Biochemist: The target is the Surface-adhesin protein E-like domain-containing protein from Nitrospiraceae.

Target sequence: MTDRWNYMTRALLITLLMLNSGPAYAEWMSLGSSESGTTVYADPATMRHEGDLVKMLVLFDFKSKQTKADISYLSAQAQMEYDCAEQRYEGHAVLYFSGNMGNGPLLDRSSGKGRWLRISPGSLDHDLWKLACGKK

Starting minibinder: DLPALFDEFARLRQELLREGISEDDSRRAFERLDRVFREISRRASKGEIVSAYTSAFFEAFERYERAQQ

Backbone model:
Amino acid sequence: MTDRWNYMTRALLITLLMLNSGPAYAEWMSLGSSESGTTVYADPATMRHEGDLVKMLVLFDFKSKQTKADISYLSAQAQMEYDCAEQRYEGHAVLYFSGNMGNGPLLDRSSGKGRWLRISPGSLDHDLWKLACGKK
Amino acid sequence: DLPALFDEFARLRQELLREGISEDDSRRAFERLDRVFREISRRASKGEIVSAYTSAFFEAFERYERAQQ
């Protein structure tokens, strides 16, 4: 219930901001939280289609500091790719930020060849896939 | 200043997207772009870095990676 209400509120804010200024504002759509308290966001405006593949920016916002090597971060933004034909996804690159919601200094960047992972029914990854692929 | 950093970001992105850019030019442009993006990230107030700039950075990074193959 809260997530659907937040989605409608964010959609109204995005529309209003587009009317008043440039494209620099408020594009994050909340997809919900995991059991660990991580909140997942997507920005549909960043979607790029290539055949059955869709790339989209996803943000992971953490309740508590996460550790990677010798840095501590509170959010990460990832370029995700979704396969609309085979219900699978792949992460390409990730930016790690010191603050929540992509705020604060960029602490690290990882680049790697991910592997295609199958989407679990009912997961947040499934919700992201539906968004990217225009389902439901 | 922050507006100048955004202008430099845009310039370097255009350089990286140029058809036929050499491996060395691509590397130099990306190294500068990376530093500019980090400085923007450090200086920007909450909400000033938007997903469009992050998405543009990822596109430039993908182009740089291809140029290094």

All structures and binding effects here are predicted by computation, not measured.

What does Glu65→Leu do in the binder's third helix?

Structural biologist: Predicted binding is reduced. Glu65 hydrogen-bonds to target Ser111, which leucine's side chain cannot do. That may explain the loss, though the candidate has no reliable pose to inspect.

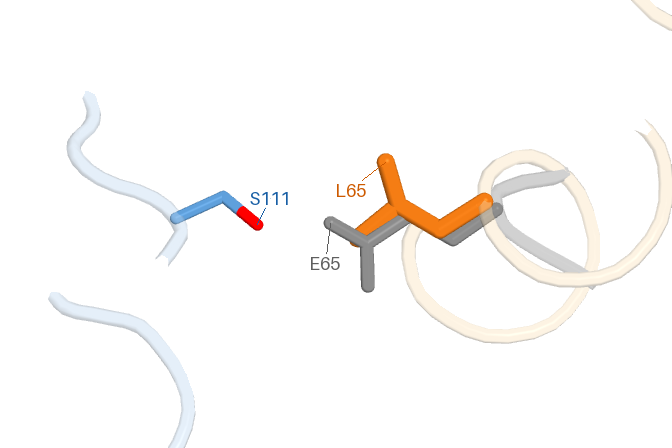
Glu65→Leu is overlaid on the parent pose near target Ser111, with the old side chain gray, the new one orange and the target blue. These views use one predicted model apiece and draw its polar contacts as dashes; only those that persist from model to model count as bonds in the text.

Biochemist: What about Gly47→Ala + Ser51→Val + Phe58→Met + Glu62→Met in the same helix?

Structural biologist: Predicted affinity falls. In the parent sequence, Gly47's backbone hydrogen-bonds to target Asn103, Ser51 bonds to target Asp43, and Glu62 pairs with target Lys55. Phe58 covers a target patch including Leu57, Ala93 and Leu95. Losing polar groups or the ring could be responsible, but the new placement is uncertain.

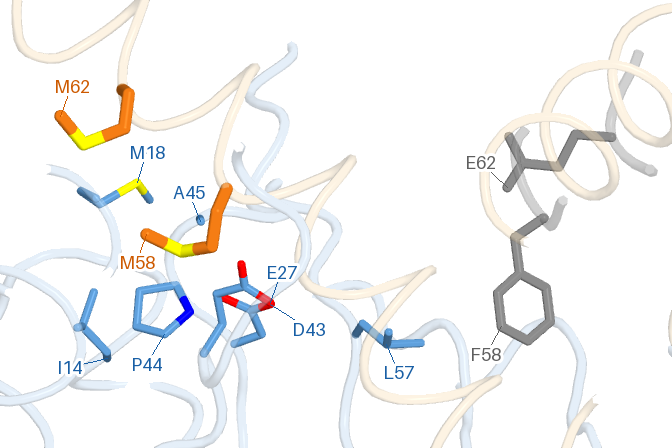
Phe58→Met + Glu62→Met are overlaid on the parent pose, with target Asp43, Ala45 and Leu57.

Biochemist: And Phe30→Tyr, in the second helix?

Structural biologist: It is predicted to destabilize the complex. Phe30 rests against target Arg109. Tyrosine keeps the ring, so its added hydroxyl may be poorly accommodated, but no dependable structure shows why.

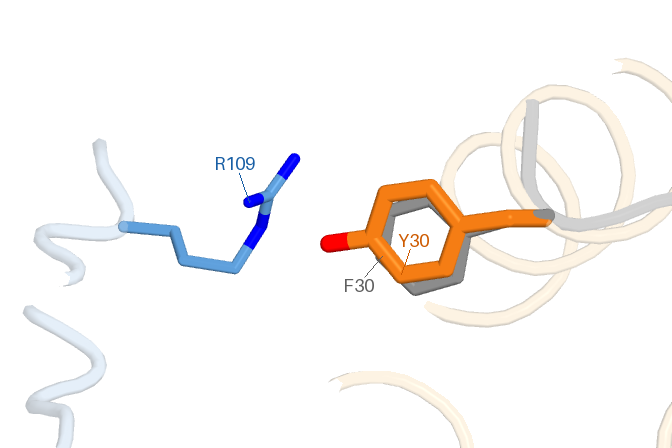
Phe30→Tyr is overlaid on the parent pose beside target Arg109.

Biochemist: How does Asp34→Glu fare, one turn along?

Structural biologist: Predicted affinity rises sharply, and this becomes the parent sequence. Both acids form a salt bridge with target Arg109, but glutamate's extra methylene may allow better geometry. Binder Arg38 also no longer sits close to that arginine, perhaps easing repulsion, while binder Phe37 loses contact with target Leu95.

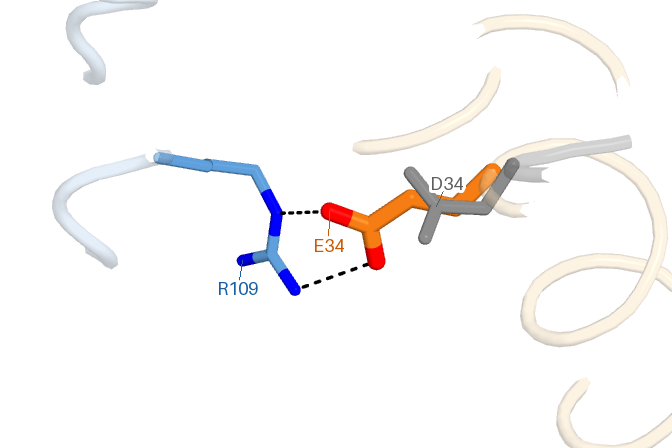
Asp34→Glu is shown with target Arg109.

Biochemist: What happens with Ala56→Leu, in the third helix?

Structural biologist: Predicted binding is reduced, so alanine stays. Neither residue touches the target consistently, but the binder shifts. Its Ser51 switches hydrogen-bond partners from target Asp43 to Gln77, its Lys46 leaves target Asn103, and its Phe37 and Val50 meet target Leu95 and Phe97. The cost of the bulkier residue seems indirect.

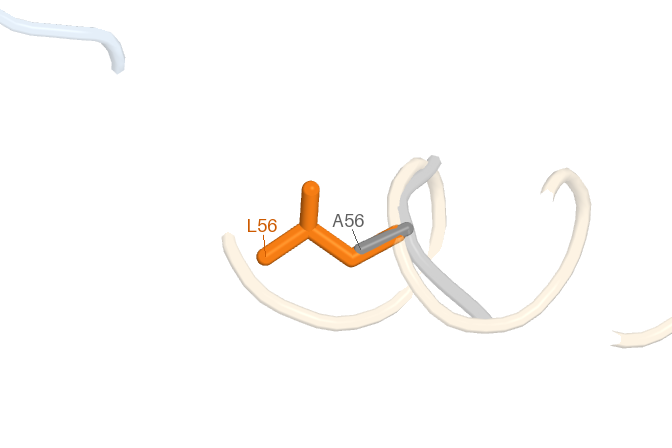
Ala56→Leu is shown with no target residue near enough to draw.

Biochemist: And Phe30→Leu + Ser41→Asn + Phe57→Gln + Phe58→Gly?

Structural biologist: Predicted affinity falls steeply, and no convincing pose emerges. The candidate removes rings that lie against target Arg109 and the Leu57/Leu95 patch, along with Ser41, which bonds to the backbone of target Leu106. Lost aromatic packing is a likely cause, though no edit is isolated.

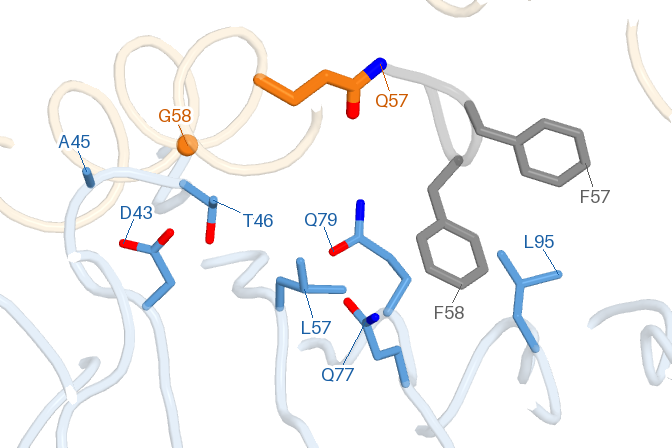
Phe57→Gln + Phe58→Gly are overlaid on the parent pose, with target Leu57, Gln77 and Leu95.

Biochemist: What comes of Glu34→Lys + Arg38→Leu + Ser41→Asn + Val50→Ile?

Structural biologist: They are predicted to destabilize the complex greatly, leaving its arrangement unresolved. Lysine would face target Arg109 with a like charge, and the hydrogen bonds from binder Arg38 and Ser41 to target Leu106's backbone may be lost. Val50 has no lasting contact to lose.

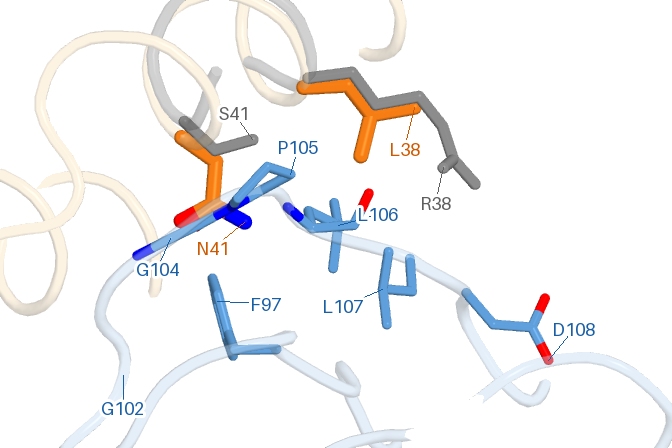
Arg38→Leu + Ser41→Asn are overlaid on the parent pose by target Pro105, Leu106 and Leu107.

Biochemist: How about Glu34→Leu + Phe57→Leu + Glu62→Arg + Arg66→Ser?

Structural biologist: Predicted binding is greatly reduced, with no trustworthy pose. Leu34 cannot form the salt bridge to target Arg109, Leu57 lacks the binder's ring against target Leu95, and Arg62 reverses a charge paired with target Arg48 and Lys55. Removing binder Arg66 from near that lysine apparently cannot compensate.

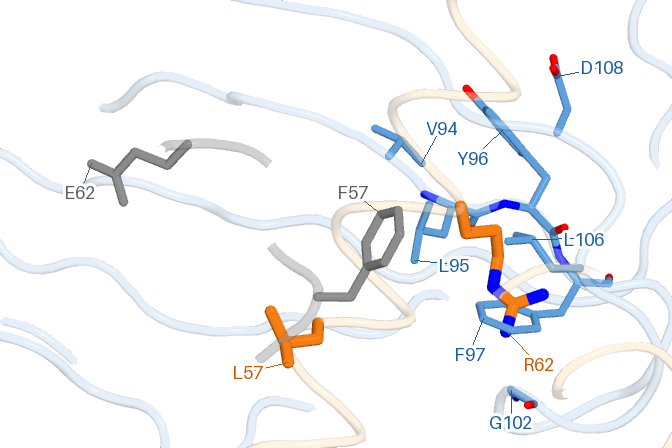
Phe57→Leu + Glu62→Arg are overlaid on the parent pose, with target Leu95, Phe97 and Leu106.

Biochemist: And Glu34→Arg + Phe57→Met + Glu59→Leu + Glu65→Leu?

Structural biologist: Predicted affinity falls a long way, and the binder cannot be placed reliably. In this parent sequence, Glu59 and Glu65 only graze target Arg48 and Gly112. The likelier causes are therefore a positive charge facing target Arg109 and the loss of binder Phe57's ring.

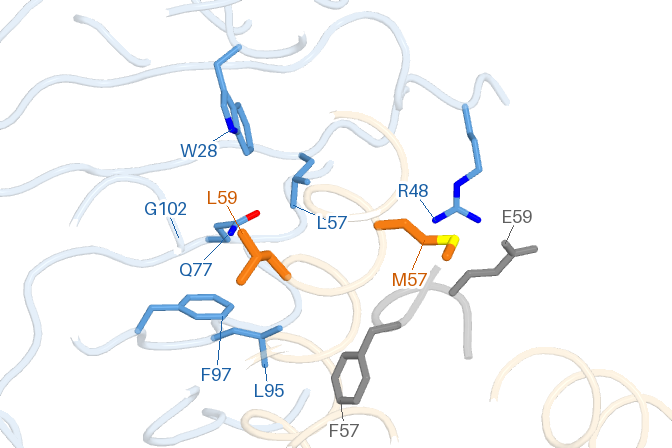
Phe57→Met + Glu59→Leu are overlaid on the parent pose, with target Arg48, Leu95 and Phe97.

Biochemist: What does Ser41→Thr + Val50→Gln + Ser55→Arg + Phe61→Trp do?

Structural biologist: Predicted binding is improved, and all four edits carry forward. Thr41 keeps the bond to target Leu106's backbone. Unlike valine, Gln50 can hydrogen-bond through its side chain, and it reaches the backbone of target Gly102 and Gly104. Where Ser55 touches target Thr46, Arg55 forms a salt bridge with target Asp43 and bonds to the backbone of target Pro23. The broader Trp61 keeps target Ala93 and Arg109, trading Ser111 for Leu95 and Ser110.

The pose shifts, and binder Ser51 leaves target Trp28 and Asp43. Longer reach may explain the gain, but the credit belongs to the set.

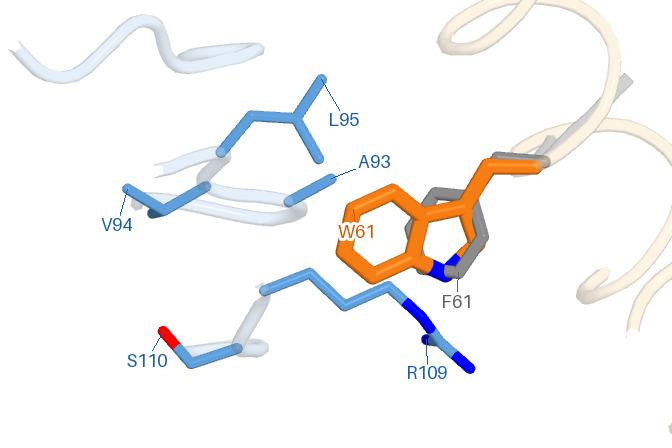
Phe61→Trp is shown with target Ala93, Leu95 and Arg109, the old binder overlaid on the new pose.

Biochemist: What about Asp7→Arg, in the first helix?

Structural biologist: Predicted binding is essentially unchanged, so the parent sequence stays. Asp7 has no regular partner, whereas Arg7 lies against target Arg10. Added packing and like-charge repulsion may cancel.

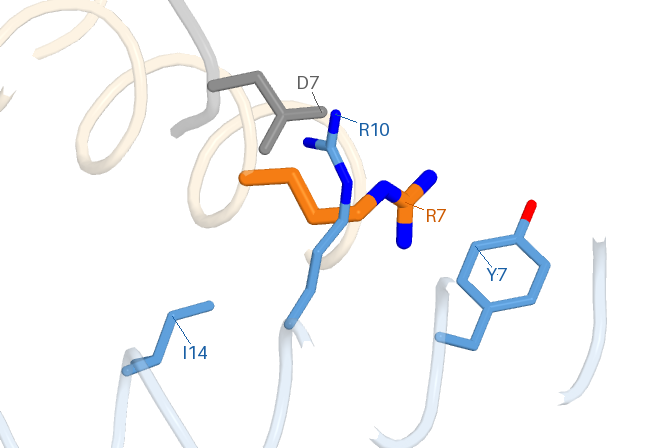
Asp7→Arg is shown with target Tyr7, Arg10 and Ile14.

Biochemist: And Arg13→Leu + Glu34→Gln + Arg42→Lys + Ser51→Gly?

Structural biologist: This candidate is predicted to destabilize the complex severely, and its pose is uncertain. Neutral glutamine cannot keep the salt bridge to target Arg109. The other edits could also contribute, since Arg13 and Ser51 bond to the target backbone at Met18 and Ala26, and Arg42 touches target Pro105.

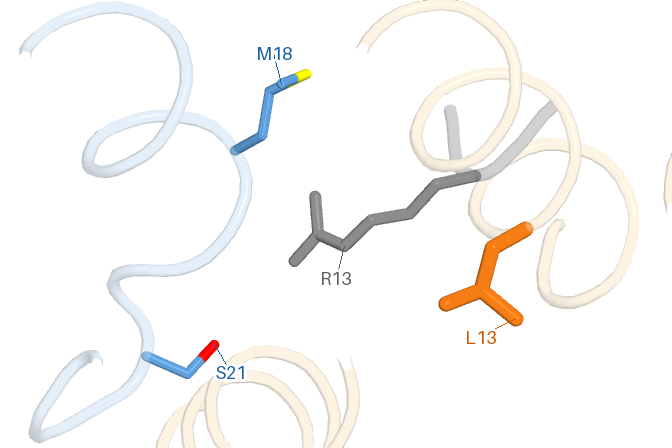
Arg13→Leu is overlaid on the parent pose near target Met18 and Ser21.

Biochemist: How does Arg13→Tyr + Arg42→Glu + Ala44→Val + Arg66→Glu fare?

Structural biologist: Predicted affinity falls sharply. Tyr13 loses target Met18, Glu42 only brushes target Pro105, and loop position 44 still has no steady partner. Glu66 gives up arginine's proximity to positive target Arg48 and Lys55, but also its salt bridge with target Glu50. The binder shifts, and these losses may add up.

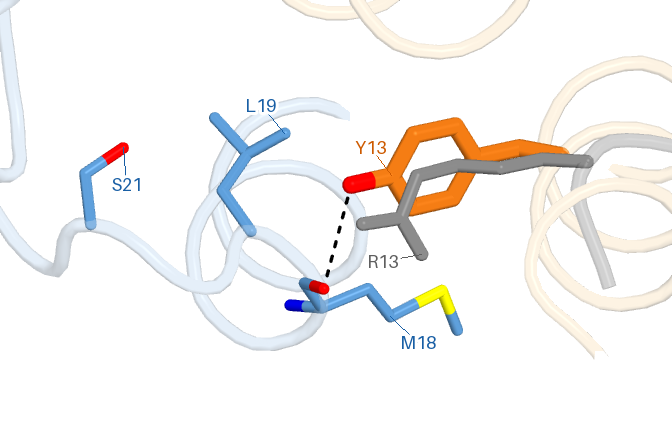
Arg13→Tyr is shown with target Met18, Leu19 and Ser21.

Biochemist: What happens with Asp7→Arg + Ala10→Asp + Ser22→Gly + Ser51→Gln?

Structural biologist: The set is predicted to stabilize the complex and gives the new parent sequence. Gln51 exchanges serine's bond to target Ala26's backbone for packing against target Trp28 and a hydrogen bond to target Gln77. Binder Glu65 also regains its bond to target Ser111. The other new residues make no persistent contact, and Ala10's contact with target Met18 is lost. The longer amide of Gln51 is thus a plausible contributor, though it is not tested alone.

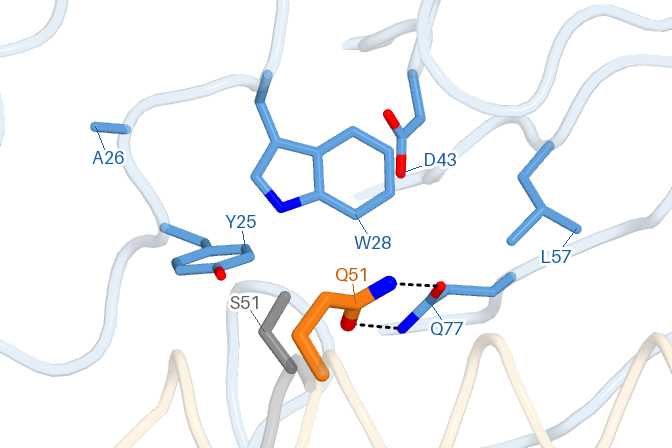
Ser51→Gln is shown with target Trp28, Asp43 and Gln77.

Biochemist: And Phe58→Gly by itself?

Structural biologist: Predicted binding is greatly reduced, with no reliable pose. Phe58 spans target Leu57, Gln77, Ala78, Gln79, Ala93 and Leu95. Glycine presumably leaves that patch uncovered and may also loosen the helix.

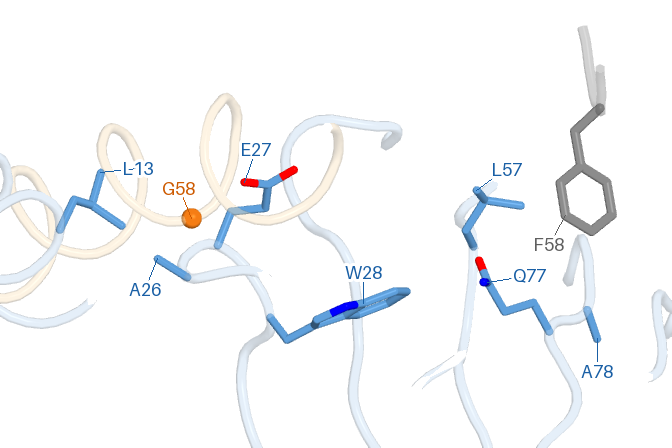
Phe58→Gly is overlaid on the parent pose, with target Leu57, Gln77 and Ala78.

Biochemist: What about Phe30→His + Arg38→Gln + Gly47→Leu + Arg55→Lys?

Structural biologist: Predicted affinity falls steeply. Phe30 leans on target Arg109, Arg38 bonds to target Leu106's backbone, Gly47 skims target Asn103, and Arg55 pairs with target Asp43. Lysine keeps the charge but lacks arginine's hydrogen-bonding geometry, and leucine might crowd the target loop. Without a credible pose, the cause remains open.

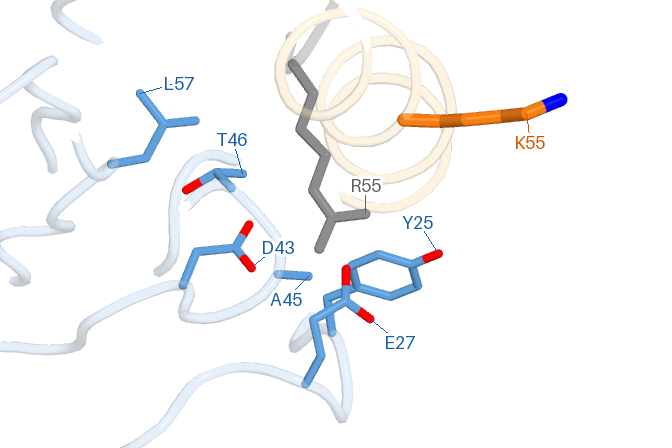
Arg55→Lys is overlaid on the parent pose near target Asp43 and Thr46.

Biochemist: Which design is best overall?

Structural biologist: The one carrying Asp7→Arg + Ala10→Asp + Ser22→Gly + Asp34→Glu + Ser41→Thr + Val50→Gln + Ser51→Gln + Ser55→Arg + Phe61→Trp. Its predicted binding is greatly improved over the start, and its interface is modelled with confidence.

Final sequence: DLPALFREFDRLRQELLREGIGEDDSRRAFERLERVFREITRRASKGEIQQAYTRAFFEAWERYERAQQ

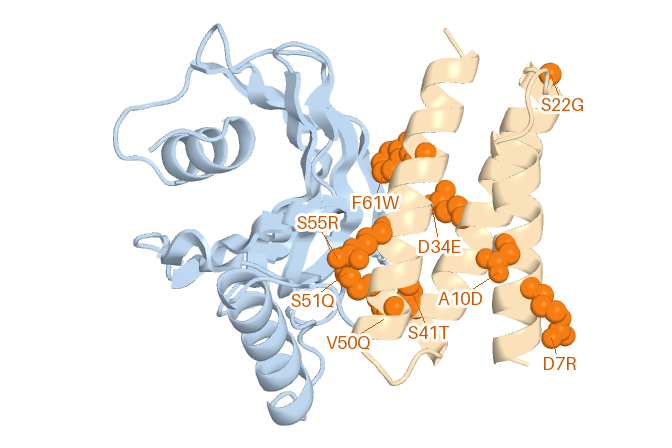
The final complex shows the target in pale blue, the binder in pale orange and the changed side chains as orange spheres.

Biochemist: What does this target want from a binder?

Structural biologist: The predictions favor aromatic packing bordered by matched charges, carried on the binder's second and third helices. Single edits give the clearest support: glutamate at 34 and phenylalanine at 30 against target Arg109, and phenylalanine at 58 over target Leu57, Ala93 and Leu95. Glutamate at 65, near target Ser111, is favored over leucine in the starting design.

Grouped edits point less firmly to rings at binder positions 57 and 61, and to Arg38, Thr41 and Gln50 bonding to the target's loop backbone from Gly102 to Leu106. They also favor Gln51 reaching target Gln77, Arg55 facing target Asp43, and Glu62 facing target Lys55.

The predictions disfavor glycine at binder position 58, tyrosine at 30, leucine at 56, and combinations that strip the interface's rings or neutralize or reverse the charge at 34.